Scientist: The target is the copper chaperone PCu(A)C from Burkholderiales: MPLRFILAFLLAVTAPLHARDYQAGKLHLEQPTARPTRPGQPAAAAYVTIENRGNAPDRLIGASTAVAGKTEIHTMTMEGGVMKMREAGEIMIAPGTTVVMQPGDGYHIMLLGLKKPLKTGEQFPLTLHFEKAGKVKVAVEVSDKIGGGPPRGHQGGGHPQAQ

The starting design is a 70-residue minibinder: GDEDFERDFRRVFARPYREFRREPSGRALERFADSLRAVAERHGASDRAEAQVAVAIDFVLDEYRRRRAQ

This is the structural model for those sequences.
């Protein structure tokens, strides 16, 4: 086969680096998603699943994206039928555990000062800053459905609580 | 300030969320969203207040979709 056909075939087969799964050392990242926003909406939330397959803890200590002026790591709880939310600053991911971010109890990444609307079917880059694994760039899918895979119901919460 | 927003947000959250839970519908979701957006507007519509309201709406919308999917 001529080398030119092989190269063209490889370009057609190569999946984007921002597919659903990402790896950073021993961390496995899945399904980074955000919900679409209303016109003029100044903020949104992003959600990602983080599995630590290693023997040592790591920490998500920050995030950044060009689509927002600032990002913050927040946690939410439902207490007595009322939502309470606070800035967590970081997320510890204990060895052998999974942190599932979803709307509800647990963590999410706040995107503050959005520079444009987030529209269904679009993607935007988000850089996650891990204390040990370093920086990981993921493509966040804007979708009406957060997560998009079945495993979310298997893991209970989105807290890095004791394992 | 932020403490006033948080207190008002919690006070306003309970009733429209309870009404949504009792009878989930697109209309109940709109009433929930409108109630919480009004809290953010009363407190100056800061990025932080709007972000908290957006997450609250995401939470209820996700619950609505789960109930419909059965």
């Amino acid at each position: 086969m001529p080398l030119r056909f092989i190269l063209a075939f490889l370009l057609a087969v190569t999946a984007p680096l921002h597919a659903r799964d990402y790896q950073a050392g021993k961390l496995h990242l899945e399904q980074p998603t955000a919900r679409p926003t209303r016109p003029g909406q100044p903020a949104a939330a992003a959600y990602v699943t983080i599995e630590n397959r290693g023997n040592a803890p790591d920490r998500l200590i920050g995030a950044s994206t060009a689509v927002a002026g600032k990002t913050e790591i927040h946690t939410m709880t439902m207490e007595g039928g009322v939502m309470k939310m606070r800035e967590a600053g970081e997320i510890m991911i204990a060895p052998g555990t999974t942190v599932v971010m979803q709307p509800g109890d647990g963590y999410h990444i706040m995107l503050l000062g959005l520079k444009k609307p987030l529209k269904t079917g679009e993607q935007f880059p988000l850089t996650l800053h891990f204390e040990k694994a370093g920086k990981v760039k993921v493509a966040v899918e804007v979708s009406d459905k957060i997560g998009g895979g079945p495993p979310r119901g298997h893991q209970g919460g989105g807290h890095p609580q004791a394992q | 300030g932020d403490e006033d927003f948080e207190r008002d947000f919690r006070r306003v959250f309970a009733r429209p969320y309870r009404e949504f839970r009792r009878e989930p519908s697109g209309r109940a979701l709109e009433r929930f969203a409108d109630s919480l957006r009004a809290v953010a507007e009363r407190h100056g519509a800061s990025d932080r207040a709007e972000a908290q309201v957006a997450v609250a709406i995401d939470f209820v919308l996700d619950e609505y979709r789960r109930r419909r999917a059965q």

Where do they meet?

Colleague: Mainly the binder's first and third helices lie against target strands bearing Met76, Met78, Met83, Met85 and Met110, with target loop residues such as Arg35, Arg38 and Asp144 around the edge. All structures and binding outcomes here are computed and would need experimental confirmation.

Scientist: Each round mutates the incumbent, the best binder so far. Would tyrosine in place of Arg65, on the third helix, improve it?

Colleague: No, the predicted change is lateral, so the incumbent stays. Tyrosine still touches target Asp144 but loses the salt bridge and backbone hydrogen bond. Removing a positive charge near target Arg35 may compensate.

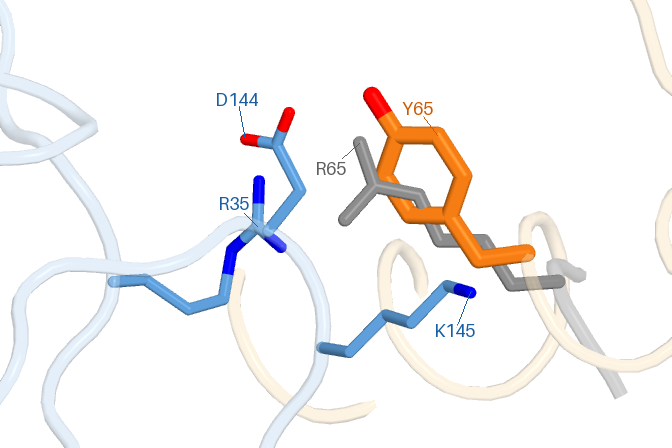
Tyrosine (orange) in place of Arg65 (gray), with target Arg35, Asp144 and Lys145 (blue). Each close-up shows one of several predicted models, with close polar atoms joined by dashes; the text counts only contacts that most of the models share.

Scientist: How does threonine in place of Arg48, on the same helix, stack up?

Colleague: Behind, by prediction. Arginine pairs with target Glu72 and lies against His74. Threonine keeps no steady contact, probably because it is too short.

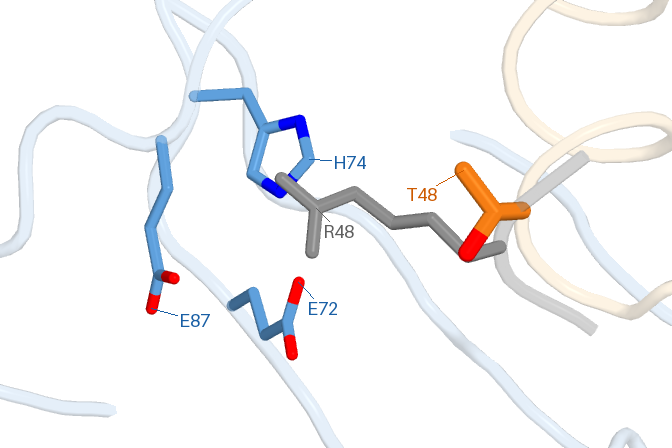
Threonine in place of Arg48, with target Glu72 and His74.

Scientist: Is binding preserved, improved or reduced with lysine in place of Arg10, on the first helix?

Colleague: Reduced, in the model. Lysine keeps the charge and the contact with target Val82 but loses Lys84. That loss also occurs without penalty in the Tyr65 variant, so it is an incomplete explanation.

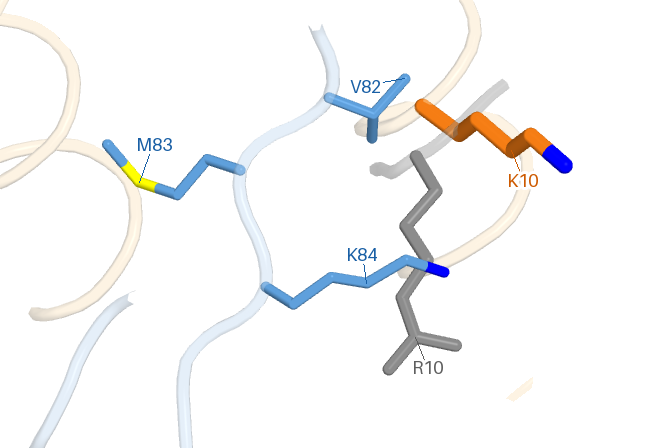
Lysine in place of Arg10, with target Val82, Met83 and Lys84.

Scientist: Would glutamine in place of Ala51, on the third helix, be an upgrade?

Colleague: No, a predicted setback. It adds target Leu112 to alanine's Met110 contact, but binder Arg48 loses its salt bridge. A larger polar group may fit poorly against these nonpolar residues.

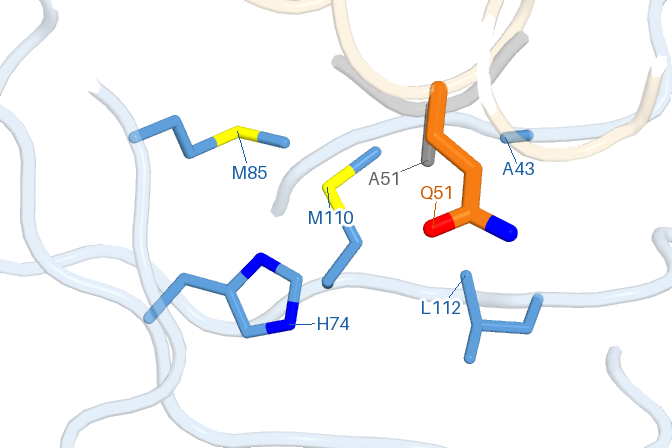
Glutamine in place of Ala51, with target Met110 and Leu112.

Scientist: How do histidine in place of Phe13 and glutamine in place of Glu50 compare, taken together?

Colleague: They are predicted to trail. Histidine hydrogen-bonds to the target's Met83 backbone but gives up phenylalanine's contacts with Met78 and Gly81. Position 50 touches target Pro42 either way. Lost nonpolar packing is a plausible cause, though neither mutation is isolated.

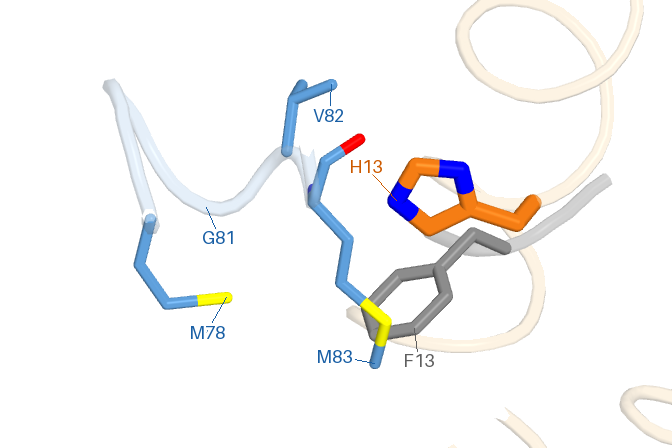
Histidine in place of Phe13, with target Met78, Gly81, Val82 and Met83.

Scientist: What happens to binding with aspartate in place of Ala54 and isoleucine in place of Arg65?

Colleague: Predicted binding falls sharply, and no reliable pose emerges. Alanine only grazes target Gln41 and Ala43, so aspartate might bury a charge there, while isoleucine cannot make arginine's bonds to Asp144. Either or both could be responsible.

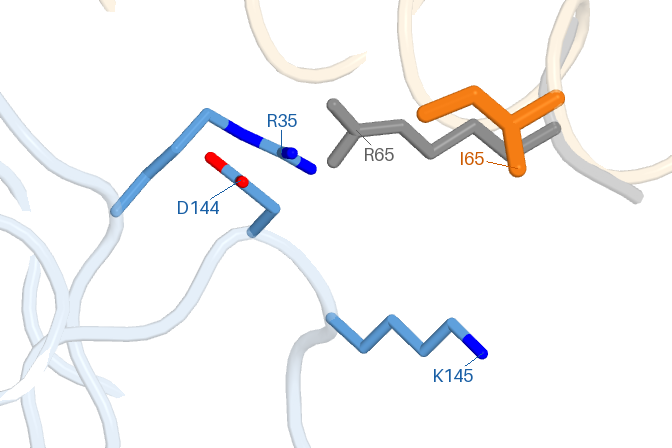
Isoleucine in place of Arg65, with target Arg35, Asp144 and Lys145.

Scientist: Would isoleucine in place of Ala54, alone, improve the binder?

Colleague: No, it's a sideways move in the model. Isoleucine rests more fully on target Gln41 and Ala43, but binder Arg48 loses its salt bridge. There seems to be room for nonpolar bulk, without a net reward.

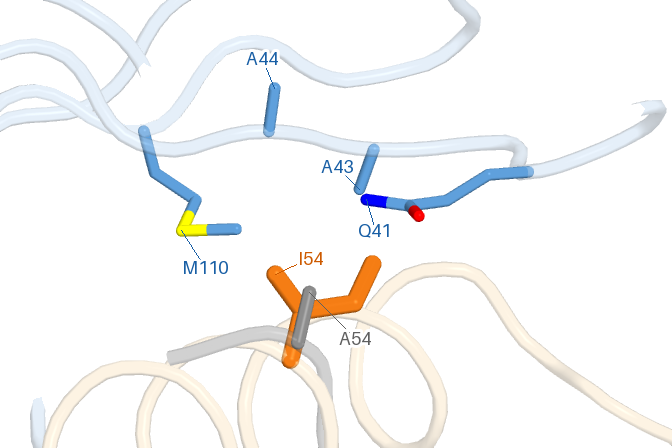
Isoleucine in place of Ala54, with target Gln41 and Ala43.

Scientist: Where do leucine in place of Val55 and isoleucine in place of Phe59 stand as a pair?

Colleague: Roughly level by prediction, in a shifted pose. In the middle of the third helix, leucine gains target Met76 and Met83 but loses Met110, while isoleucine gives up phenylalanine's contacts with Met76, Met78 and Met83. New salt bridges to target Arg38 and Lys70 may balance the losses.

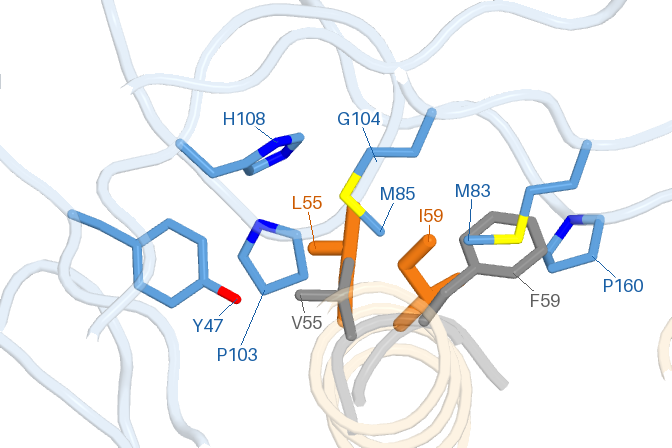
Leucine in place of Val55 and isoleucine in place of Phe59, with target Met83, Met85, Pro103, Gly104 and His108.

Scientist: Does tyrosine in place of Arg37, on the second helix, alter binding?

Colleague: Modelled binding is preserved. Both residues lie against target Arg38. Tyrosine removes a pairing of like charges, but the first helix sheds some contacts, perhaps cancelling any benefit.

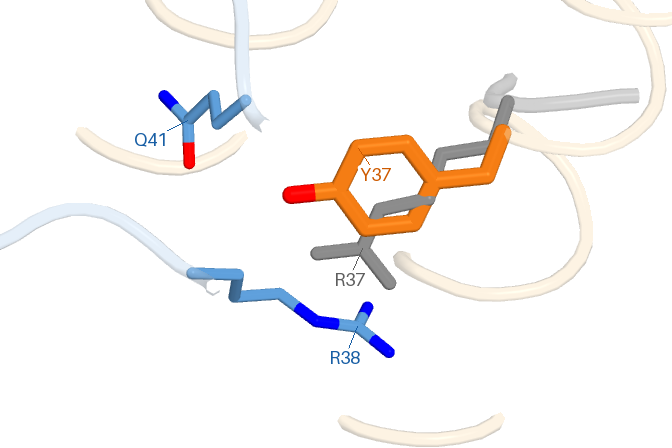
Tyrosine in place of Arg37, with target Arg38 and Gln41.

Scientist: Would tyrosine in place of Arg66, near the binder's end, be a step up?

Colleague: No, the prediction is about even. Arginine has no steady partner, whereas tyrosine meets target Pro151, Arg152 and Gly153. That glycine-rich tail is probably flexible, so touching it may be worth little.

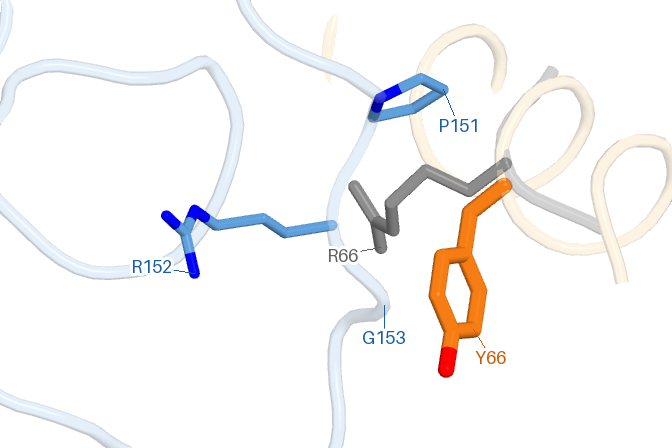
Tyrosine in place of Arg66, with target Pro151, Arg152 and Gly153.

Scientist: How does tryptophan in place of Gln52, on the third helix, measure up?

Colleague: Ahead in predicted binding, and it becomes the incumbent. Both residues touch target Met85, but a broad aromatic ring probably covers the methionine better. The gain comes despite binder Arg65 losing its salt bridge to Asp144.

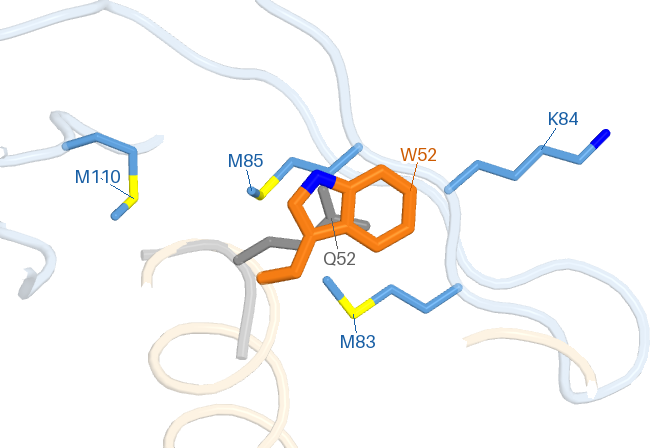
Tryptophan in place of Gln52, with target Met83, Lys84 and Met85.

Scientist: With Trp52 aboard, what does glutamine in place of Arg66 do to binding?

Colleague: It reduces it, in the model. Neither residue holds a steady target contact, so the contacts leave this unexplained.

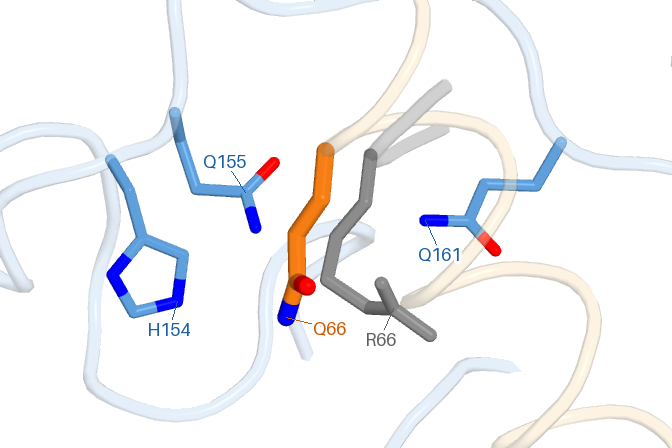
Glutamine in place of Arg66, with target His154, Gln155 and Gln161.

Scientist: Would leucine in place of Val55, now by itself, improve the incumbent?

Colleague: No, it is predicted to lose ground. Leucine keeps target Met83, Met85, His108 and Met110 and adds Met76. It may crowd the site while binder Phe59 remains, though the earlier, level pair also lacked Trp52.

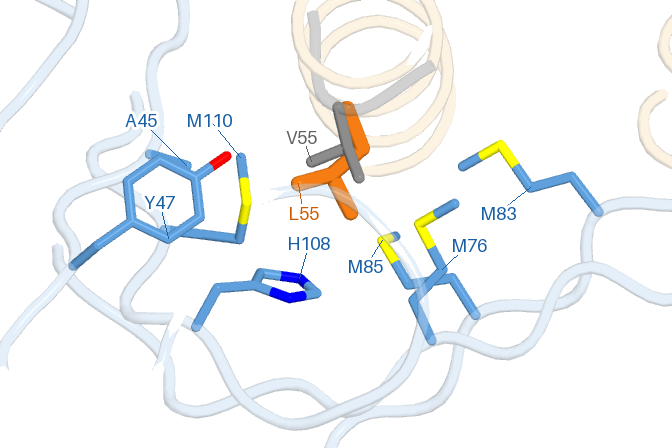
Leucine in place of Val55, with target Met76, Met83, Met85, His108 and Met110.

Scientist: How does lysine in place of Trp52 compare?

Colleague: Behind, as computed. Lysine still reaches target Met85, but binder Val55 loses Met110. Like glutamine, lysine is slender and polar at the tip, which supports the idea that broad nonpolar coverage matters here.

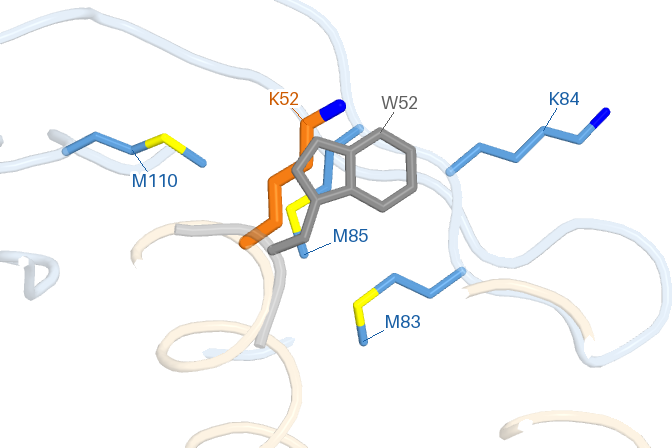
Lysine in place of Trp52, with target Met83, Lys84, Met85 and Met110.

Scientist: Is binding kept, raised or lowered by aspartate in place of Glu30, on the second helix?

Colleague: Predicted binding rises, and the mutation joins Trp52 in the incumbent. Glutamate has no steady partner, while aspartate forms a salt bridge with target Arg38. The shorter chain may hold the same charge in a better position.

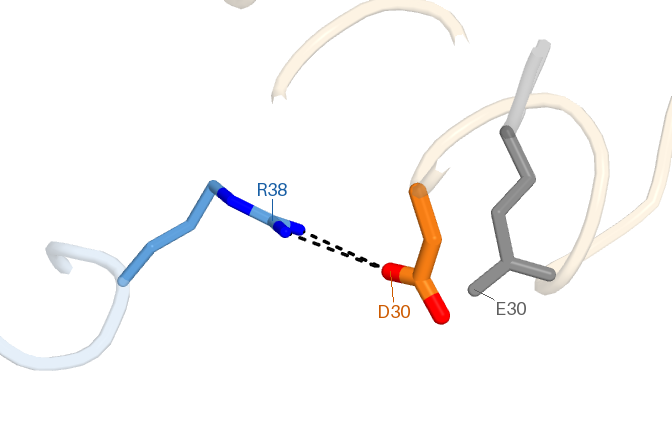
Aspartate in place of Glu30, with target Arg38.

Scientist: Would phenylalanine in place of Leu29, next door, help?

Colleague: No, it's a large predicted setback. Leucine just brushes target Arg38, and phenylalanine makes no steady contact. The pose shifts, the Asp30 salt bridge breaks and binder Trp52 leaves target Met83. The ring may disturb how the binder's helices sit.

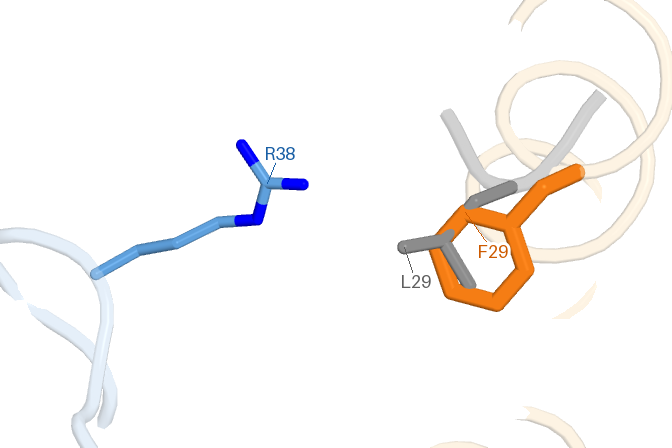
Phenylalanine in place of Leu29, with target Arg38.

Scientist: How does methionine in place of Ala56, on the third helix, fare?

Colleague: Far behind, by prediction. Alanine lightly touches target Met83, and methionine presses on both Met76 and Met83. The pose moves, with binder Phe9 losing Met83 and Phe13 losing Met78, which suggests too little room for a long side chain.

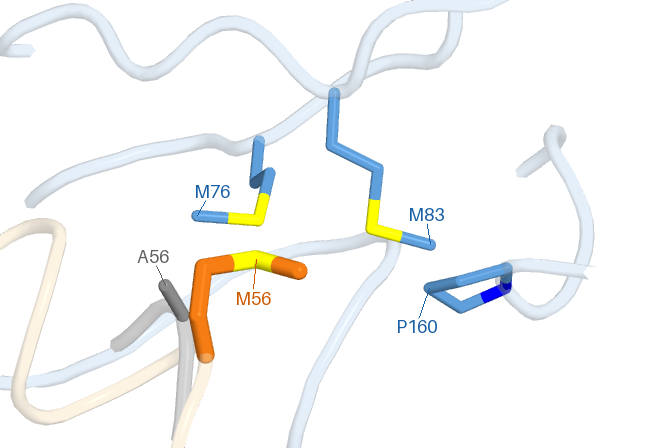
Methionine in place of Ala56, with target Met76 and Met83.

Scientist: How does binding respond to asparagine in place of Arg10 with glutamine in place of Arg65?

Colleague: It improves in the model, and both are carried forward. Asparagine keeps target Val82 and adds Met83, including a backbone hydrogen bond. Glutamine trades arginine's contact with target Lys145 for a hydrogen bond to the Asp144 backbone. Neutral amides plausibly suit these sites near target lysines, but the credit cannot be divided.

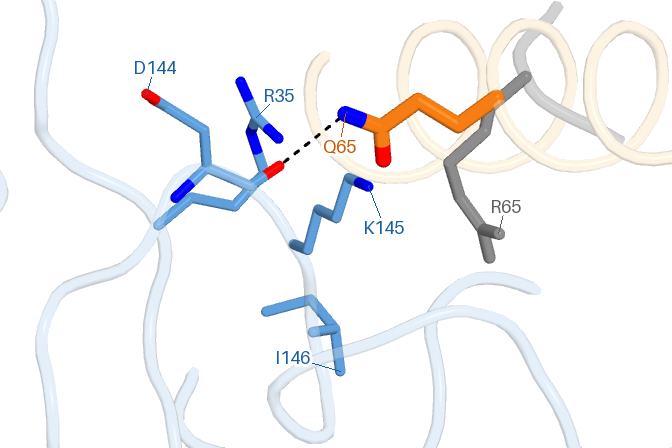
Glutamine in place of Arg65, with target Arg35, Asp144 and Lys145.

Scientist: Would serine in place of Gln70, the binder's last residue, be an improvement?

Colleague: No, predicted binding is about the same, and the incumbent stays. Neither residue engages the target steadily.

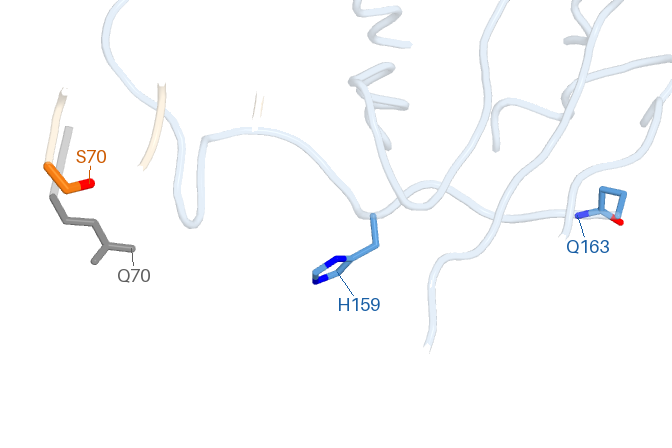
Serine in place of Gln70, with target His159 and Gln163.

Scientist: Which design is best overall?

Colleague: The one carrying Asn10, Asp30, Trp52 and Gln65: GDEDFERDFNRVFARPYREFRREPSGRALDRFADSLRAVAERHGASDRAEAWVAVAIDFVLDEYQRRRAQ

It is predicted to bind far better than the start, with a confidently modelled interface.

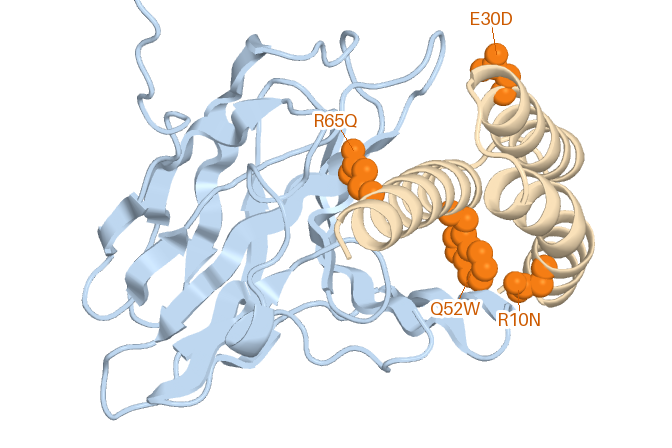
The final complex, with the target pale blue, the binder pale orange and the changed side chains as orange spheres.

Scientist: So what does this target want from a binder?

Colleague: The predictions favor nonpolar coverage of its methionines. Binder Trp52 covers target Met83 through Met85, Phe9 meets Met83, and Phe13 and Phe59 meet Met78. Between the large rings, they favor compact binder residues: Ala51, Val55 and Ala56.

Around that core, they favor well-placed polar groups. Binder Asp30 pairs with target Arg38, Asp47 pairs with Lys70, and Asp58 hydrogen-bonds to Tyr47. Binder Asn10 and Gln65, favored as a pair, bond to the target backbone at Met83 and Asp144.

They argue against extra bulk at binder positions 29 and 56, glutamine at 51 or 66, lysine at 10 or 52, shortening Arg48 to threonine, and combining Asp54 with Ile65. Extra contacts alone are no reason to expect tighter binding, especially when they displace existing ones.